The target is an RNA polymerase sigma factor from Bacillota, possibly a single domain of it. Sigma factors direct bacterial RNA polymerase to promoters.

Target sequence: MKIDEDNFITQLKYKNSKALDFIVEEYSNIVFKIIRTVLNSNFHSQYVEECANDVFWSVWSNIDSFDENKGNFKHWIAAISKYKAIDYKRKLFKQNNIESIDDHILCGDTSIEKDFILNENKEEIFEVMNYMKKEDREIFIRRYFLDEKVENIAKILGVNRNLIDKRLSRGRKFLREKLILLKGEIL

Starting minibinder, 66 residues: NIIRTRIRVRMRFRYLRFIYKDALTDEQLERIKEHFQYLIANAKTGEENEAAYQEVLSIFIKLSLQ

Co-folded model of the target and the binder:
């Protein structure tokens, strides 16, 4: 059976996993955007993905409570996304936390650059990143867009950690300088 | 749980696509999606799912350099 805009809600209520696949494909971008708006102040990539997983699990578990006649599905999943992200933000304030992620971020400048990179103006960021050396760009994407730990990046690429740290520092400086020149207003 | 795993595997791919969507064409994105779907359909272990993700990430990075 083909899952589409006309039947996916009914098929979710029937617990058809293909309908779950459909909503992940169609709604993940708005879910990510909402979560990042709430959690955007530091390196929360692992929490963004985890939170998004919880959003789609909540939709799957609670679809019987959704009434098409009384509401719009896009608004419903958006509300779930916002509430889940707020809960995650609250937990992060309460819990001591994530030393393994913070080991590589010793100052607030890294947080600002990560927020800047994850801004809605991604086209300009990718354009500037095309001027980075190939090796620096891969490391930068893995670290700041995908939130991979420096130790894991070093292992995957077969290089020592000190090289990764050096290239990340160079990449942050390069990106800051180029984005200031291009935008002037972003910083 | 099978459903949670299904969500997690697909969500990693959707996040990559979310990051790279402005750097690649729709045709490139669709071909990567088809390749990812092939890889995860044949993946039976968490290690195989991780290998599929790393292969797709490498493709995203390679194509974004063009």
């Amino acid at each position: 059976m083909k899952i589409d805009e006309d039947n996916f809600i009914t098929q979710l209520k029937y617990k058809n996993s293909k309908a779950l696949d459909f909503i992940v494909e169609e709604y993940s971008n708005i879910v990510f955007k909402i979560i990042r708006t709430v959690l955007n102040s530091n390196f929360h990539s692992q929490y963004v993905e985890e939170c998004a997983n919880d959003v789609f699990w909540s939709v799957w578990s609670n679809i019987d409570s959704f009434d098409e006649n009384k509401g719009n599905f896009k608004h419903w999943i958006a509300a779930i996304s916002k509430y889940k992200a707020i809960d995650y933000k609250r937990k992060l304030f309460k819990q001591n936390n994530i030393e393994s992620i913070d080991d590589h971020i010793l100052c607030g400048d890294t947080s600002i650059e990560k927020d800047f990179i994850l801004n809605e103006n991604k086209e300009e960021i990718f354009e500037v990143m095309n001027y980075m050396k190939k090796e620096d760009r891969e490391i930068f994407i893995r670290r700041y867009f995908l939130d991979e730990k420096v130790e894991n990046i070093a292992k995957i690429l077969g290089v020592n950690r000190n090289l990764i740290d050096k290239r990340l520092s160079r990449g942050r400086k390069f990106l800051r300088e180029k984005l200031i020149l291009l935008k002037g207003e972003i910083l | 749980n099978i459903i949670r795993t299904r969500i997690r595997v697909r969500m990693r791919f959707r996040y990559l696509r979310f990051i790279y969507k402005d750097a690649l064409t729709d045709e490139q994105l669709e071909r990567i999606k088809e390749h990812f779907q092939y890889l995860i359909a044949n993946a039976k272990t968490g290690e195989e799912n991780e290998a599929a993700y790393q292969e797709v990430l490498s493709i995203f990075i390679k194509l974004s350099l063009q």

The site is largely helical. The binder's first helix lays Ile3, Ile7 and Met11 on a hydrophobic surface that includes target Leu20, Val24, Phe56, Trp57 and Trp60, with arginines pairing with acids along its edge. The far end of that helix and the third helix reach a second surface around target Phe126 and Leu146. All structures and binding outcomes here are computed, and none has been tested experimentally. Each round mutates the reference, the best binder so far, initially the starting design. Mutated residues are always the binder's, and the partners named for them are the target's.

Round 1. When phenylalanine 18 to tyrosine is introduced into the reference, predicted binding is essentially unchanged. The ring, on the first helix, still lies against target Asn29 and Phe32 but leaves Arg36. This partly polar spot appears to accept a hydroxyl without rewarding it. The mutation is not kept.

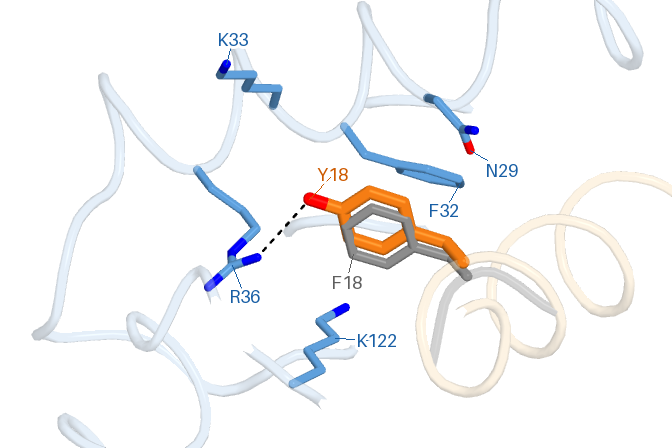
Phenylalanine 18 to tyrosine near target Asn29, Phe32 and Arg36, with the old side chain gray, the new one orange and target residues blue. Dashes in these pictures mark polar contacts in a single prediction; the description keeps to bonds found in a majority of the models.

Round 2. Binding is evaluated for asparagine 1 to leucine with leucine 16 to isoleucine, which is predicted to hurt badly. Asn1, at the chain's tip, touched target Trp57, and Leu16 rested on Leu146; the variant has no reliable placement. A β-branched isoleucine may suit the first helix less well, but either mutation could be responsible. Both are dropped.

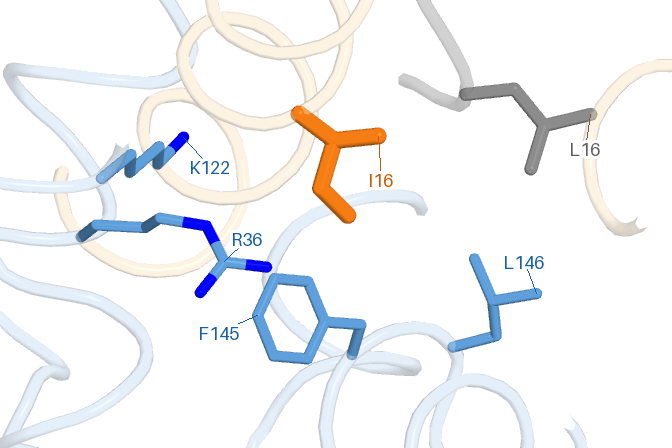
Leucine 16 to isoleucine, overlaid on the earlier pose, near target Phe145 and Leu146.

Round 3. With serine 58 to aspartate, the modelled association deteriorates sharply. Ser58, in the third helix, had no consistent target partner, so contacts do not explain why the complex becomes uncertain. Aspartate is a poor helix former and might disturb the binder itself. Serine stays.

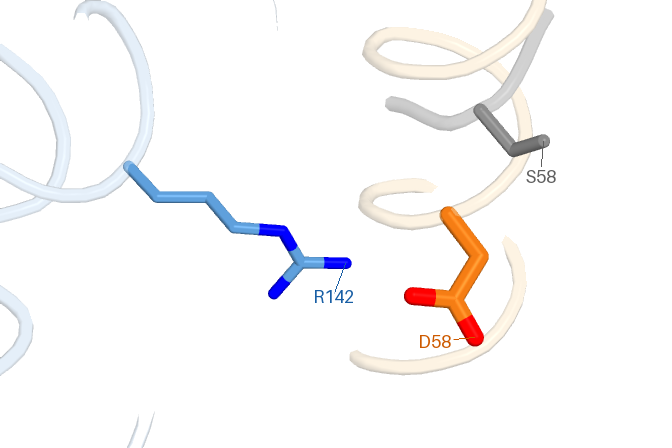
Serine 58 to aspartate, with target Arg142.

Round 4. Mutation: arginine 8 to serine; predicted affinity: far down. Arg8, on the first helix, only grazed target Glu49 and Asn53, yet the variant cannot be placed with confidence. So light a contact does not account for the drop, and the reference stands.

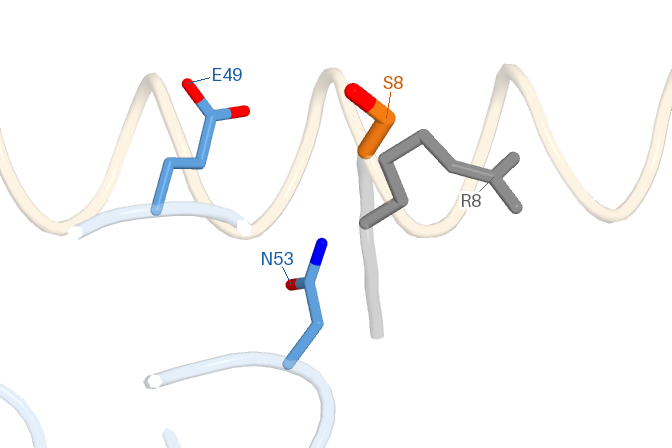
Arginine 8 to serine, overlaid on the earlier pose, near target Glu49 and Asn53.

Round 5. When arginine 4 to methionine and leucine 57 to methionine are introduced, predicted binding is weakened. Met4 lies on target Asn53 and Trp57 but cannot form arginine's salt bridge to Asp54. The binder shifts, and position 57 in the third helix moves from target Arg142 and Leu146 to Glu124 and Lys183. The lost charge pair is a plausible cost, though it is not isolated. Neither mutation is kept.

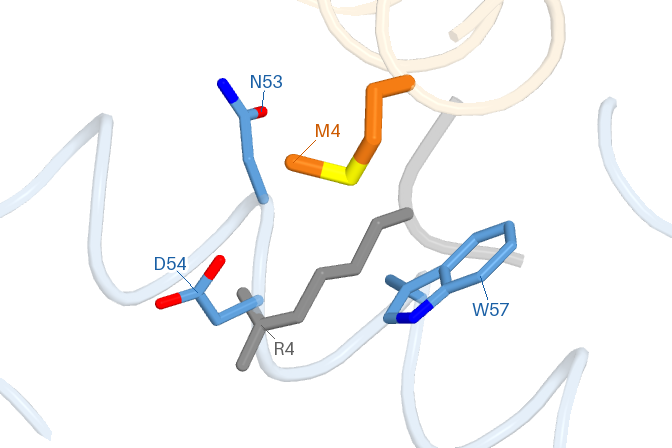
Arginine 4 to methionine, with the old binder overlaid on the new pose, near target Asn53, Asp54 and Trp57.

Round 6. Binding is evaluated for leucine 65 to phenylalanine, which is predicted to do severe harm. Leu65, near the end of the third helix, lay against target Lys134 and Arg137. The variant finds no dependable pose, perhaps because a rigid ring fits poorly against those side chains. Leucine stays.

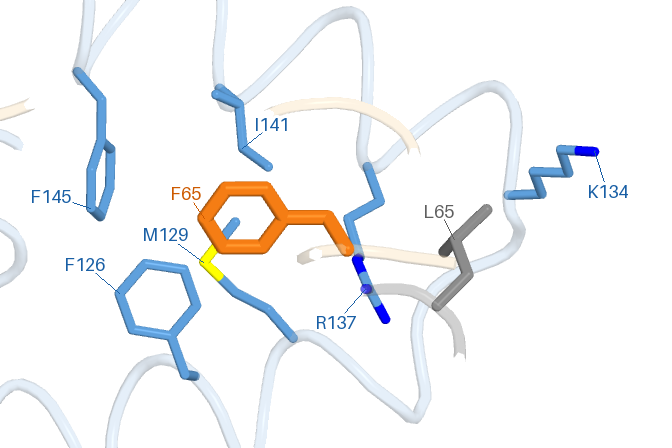
Leucine 65 to phenylalanine, overlaid on the earlier pose, near target Lys134 and Arg137.

Round 7. With lysine 33 to arginine, the modelled association deteriorates. Lys33 reached from the second helix to form a salt bridge with target Glu25, whereas arginine hardly meets it. The charge is the same, so the geometry of the pairing probably matters. Lysine stays.

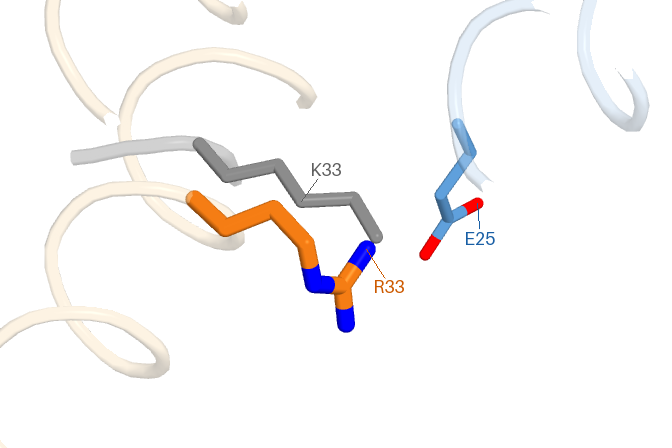
Lysine 33 to arginine, with target Glu25.

Round 8. Mutation: tyrosine 20 to phenylalanine; predicted affinity: up. Tyr20, late in the first helix, sat on target Phe126 and Ile141, and phenylalanine keeps only Phe126. No added contact explains the gain, but removing a hydroxyl from hydrophobic surroundings may lower the cost of shedding water. This variant becomes the reference.

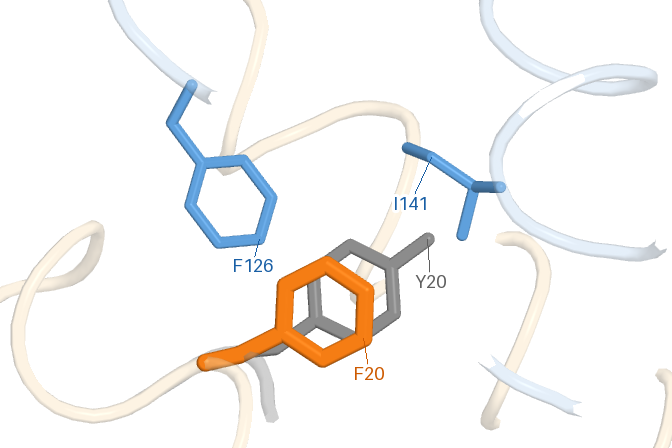
Tyrosine 20 to phenylalanine, with target Phe126 and Ile141.

Round 9. When isoleucine 7 to phenylalanine, phenylalanine 20 to tryptophan and lysine 33 to arginine are introduced, predicted binding is greatly weakened. Ile7 nestled among target Leu20, Asn53, Phe56 and Trp57, Phe20 met Phe126, and Lys33 paired with Glu25. No credible pose remains. Larger rings may crowd both hydrophobic surfaces, but the effects cannot be separated. All are dropped.

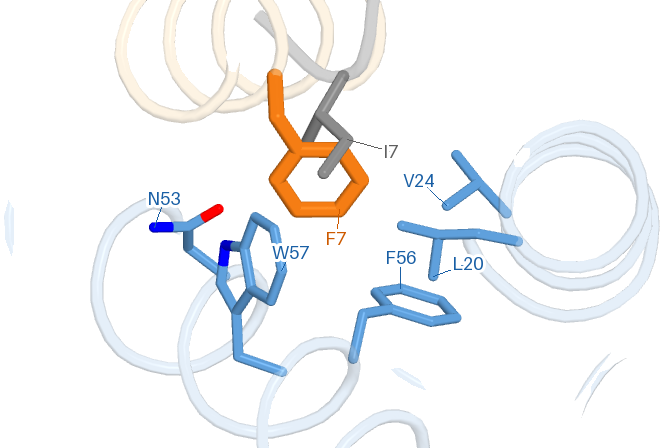
Isoleucine 7 to phenylalanine, with target Leu20, Asn53, Phe56 and Trp57.

Round 10. Binding is evaluated for phenylalanine 18 to glutamate with lysine 33 to arginine, which is predicted neither to help nor to hurt. The binder repositions: residue 18 leaves target Phe32, Lys33 and Arg36 for Tyr144, and binder Arg33 has no lasting partner. New hydrogen bonds from binder Arg4 to target Asn53 may offset the losses. The reference stands.

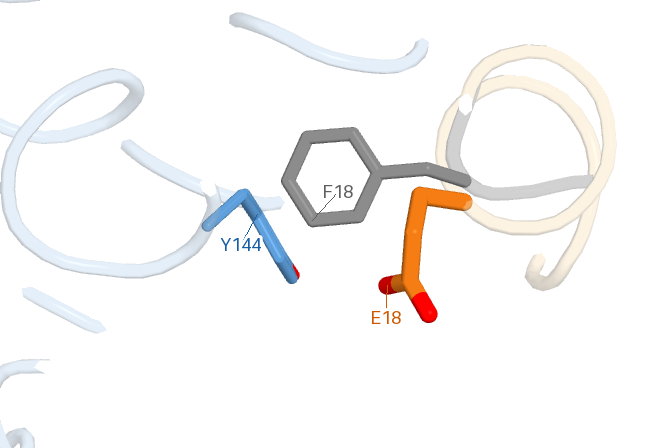
Phenylalanine 18 to glutamate, with the old binder overlaid on the new pose, near target Tyr144.

Round 11. With arginine 6 to lysine, leucine 16 to methionine and leucine 57 to tyrosine, the modelled association deteriorates sharply. Arg6 touched target Ser17 and paired with Asp21, while both leucines rested on Leu146. The variant's placement is uncertain. Disturbing a salt bridge and a shared hydrophobic contact together may be too much. None is kept.

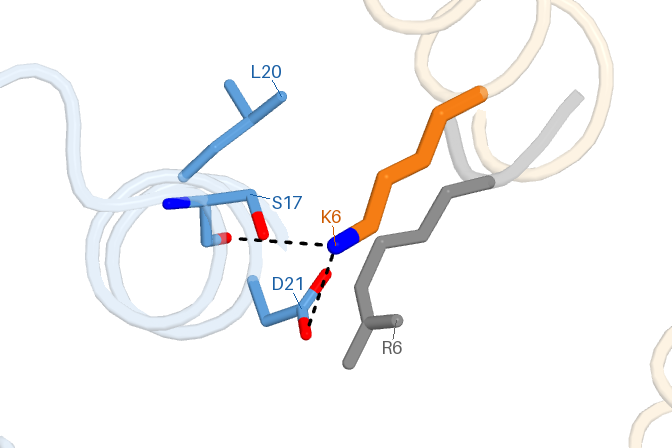
Arginine 6 to lysine, with target Ser17, Leu20 and Asp21.

Round 12. Mutations: arginine 8 to serine, arginine 10 to alanine and phenylalanine 18 to tyrosine; predicted affinity: up. Position 8 still only brushes target Asn53. Ala10 gives up a salt bridge to Asp21 and lightly touches Val24, Tyr18 lies on Asn29 and Phe32, and binder Arg14 gains contact with target Val24. A small, helix-favoring alanine may let the helix settle, but it is never tested alone. Ser8 was very damaging by itself in round 4, so its effect apparently depends on context. All three enter the reference.

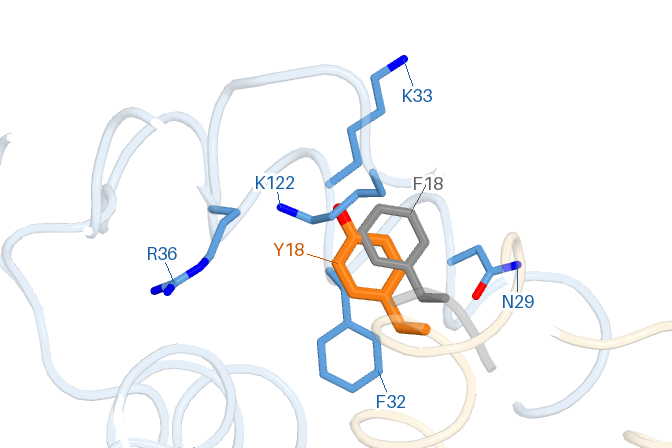
Phenylalanine 18 to tyrosine, with target Asn29, Phe32 and Arg36.

Round 13. When serine 8 to arginine and tyrosine 15 to leucine are introduced, predicted binding is improved. The restored Arg8 just reaches target Glu49 and Asn53. The binder shifts, and position 15 on the first helix trades target Phe32, Ser45, Val48 and Glu49 for Ile125, Phe126 and Phe140, a wholly hydrophobic cluster well suited to leucine. Binder Arg4 also gains hydrogen bonds to target Asn53. The contacts point toward Leu15, although the mutations are not separated. Both are carried forward.

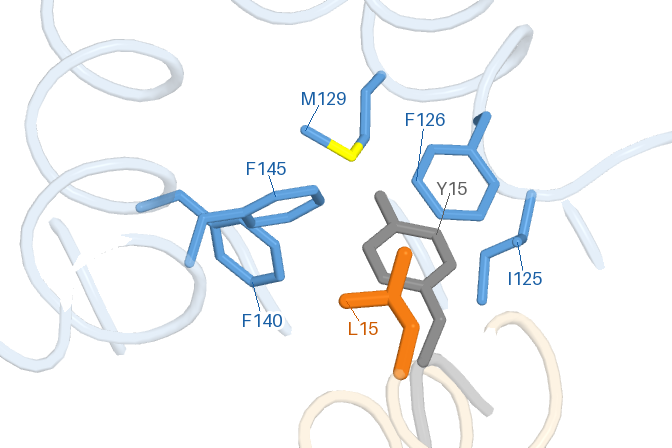
Tyrosine 15 to leucine, with the old binder overlaid on the new pose, near target Ile125, Phe126 and Phe140.

Round 14. Binding is evaluated for leucine 15 to tryptophan, arginine 17 to lysine and tyrosine 53 to glutamine, which together are predicted to hurt badly. Trp15 keeps target Ile125 and Phe126 but exchanges Phe140 for Met129. Lys17 preserves the salt bridge to Glu25, and Gln53, in the third helix, rests on Ile125, which tyrosine only skimmed. The indole may be too bulky for the cluster, though the other mutations could contribute. All are dropped.

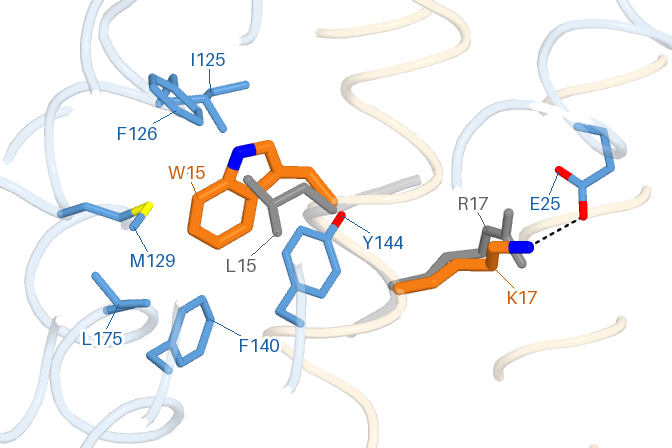
Leucine 15 to tryptophan and arginine 17 to lysine, with target Glu25, Ile125, Phe126, Met129 and Phe140.

Round 15. With glutamate 50 to lysine and serine 64 to glutamate, the modelled association deteriorates sharply. On the third helix, Lys50 removes a like-charge approach to target Glu124 but finds no partner. Position 64, formerly grazing Ile180, now touches Lys134 and pairs with Arg137. Both look favorable locally, but the binder moves, Arg12 loses its salt bridge to target Glu124, and Arg14 loses its hydrogen bond to the backbone of target Glu25. Those losses may outweigh the gains. Neither mutation is kept.

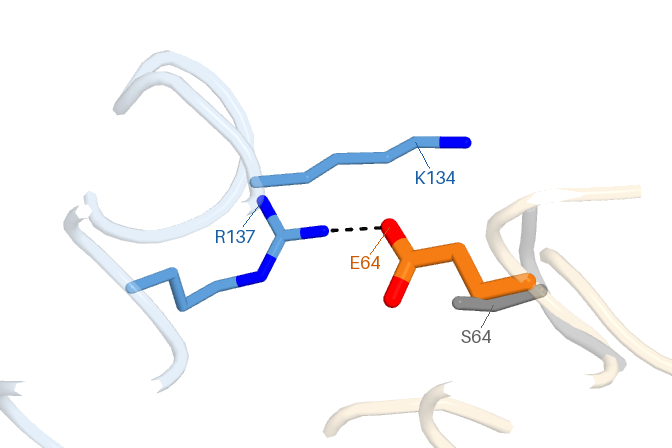
Serine 64 to glutamate, with the old binder overlaid on the new pose, near target Lys134 and Arg137.

Round 16. Mutation: isoleucine 7 to proline; predicted affinity: far down. Ile7 filled the space among target Leu20, Asn53, Phe56 and Trp57, and the variant has no convincing pose. Proline is smaller and lacks the backbone NH that a helix needs, so it probably spoils both packing and helix. Isoleucine stays.

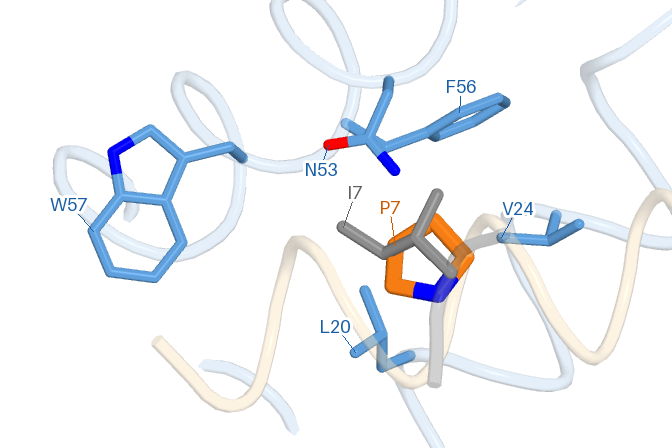
Isoleucine 7 to proline, overlaid on the earlier pose, near target Leu20, Phe56 and Trp57.

Round 17. When alanine 10 to isoleucine and serine 58 to threonine are introduced, predicted binding is essentially unchanged. Ile10 adds target Asp21 to the existing contact with Val24, and Thr58, like serine, only brushes Lys183. The extra bulk seems to fit without paying off, and the reference stands.

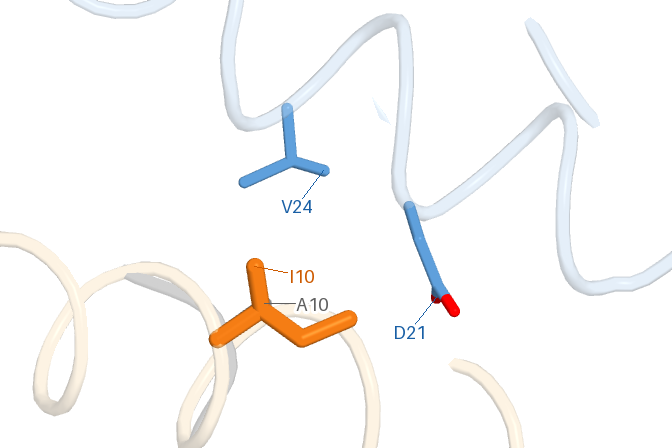
Alanine 10 to isoleucine, with target Asp21 and Val24.

The best design is the round 13 variant, with a confidently modelled interface and predicted binding far better than the start. Its net mutations are arginine 10 to alanine, tyrosine 15 to leucine, phenylalanine 18 to tyrosine and tyrosine 20 to phenylalanine.

Final sequence: NIIRTRIRVAMRFRLLRYIFKDALTDEQLERIKEHFQYLIANAKTGEENEAAYQEVLSIFIKLSLQ

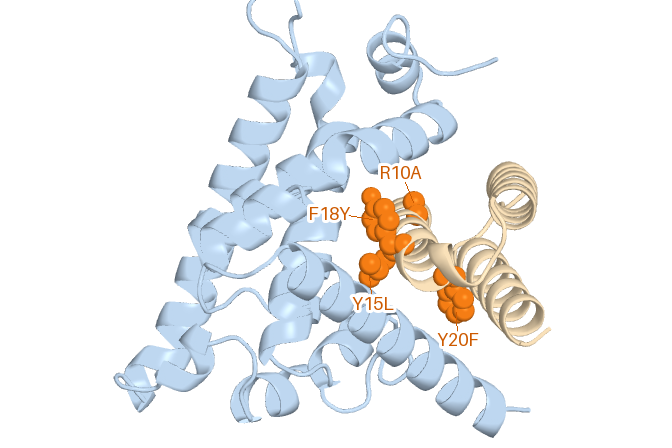
The final complex, with the target pale blue, the binder pale orange and side chains that differ from the start as orange spheres.

The predictions favor a first helix that spans two hydrophobic surfaces. Binder Ile3, Ile7 and Met11 cover the one formed by target Leu20, Val24, Phe56, Trp57 and Trp60. On the other, binder Leu15, Leu16 and Ile19 gather around target Ile125, Phe126 and Phe140, while binder Phe20, better without a hydroxyl, ends up on target Arg176 and Leu179. The third helix adds Ile61 and Leu65 against target Ile180.

Around these, the models favor positive side chains facing the target's acids: binder Arg4 at Asp54, Arg6 at Asp21, Arg12 at Glu49 and Glu124, and Arg17 at Glu25. Position 10 needs no charge and does well with alanine, and position 18 is fairly tolerant. The predictions disfavor proline at 7, aspartate at 58, phenylalanine at 65 and, with less certainty, larger rings at 7, 15 and 20. They also caution against gaining a local charge pair at the expense of the first helix's existing contacts.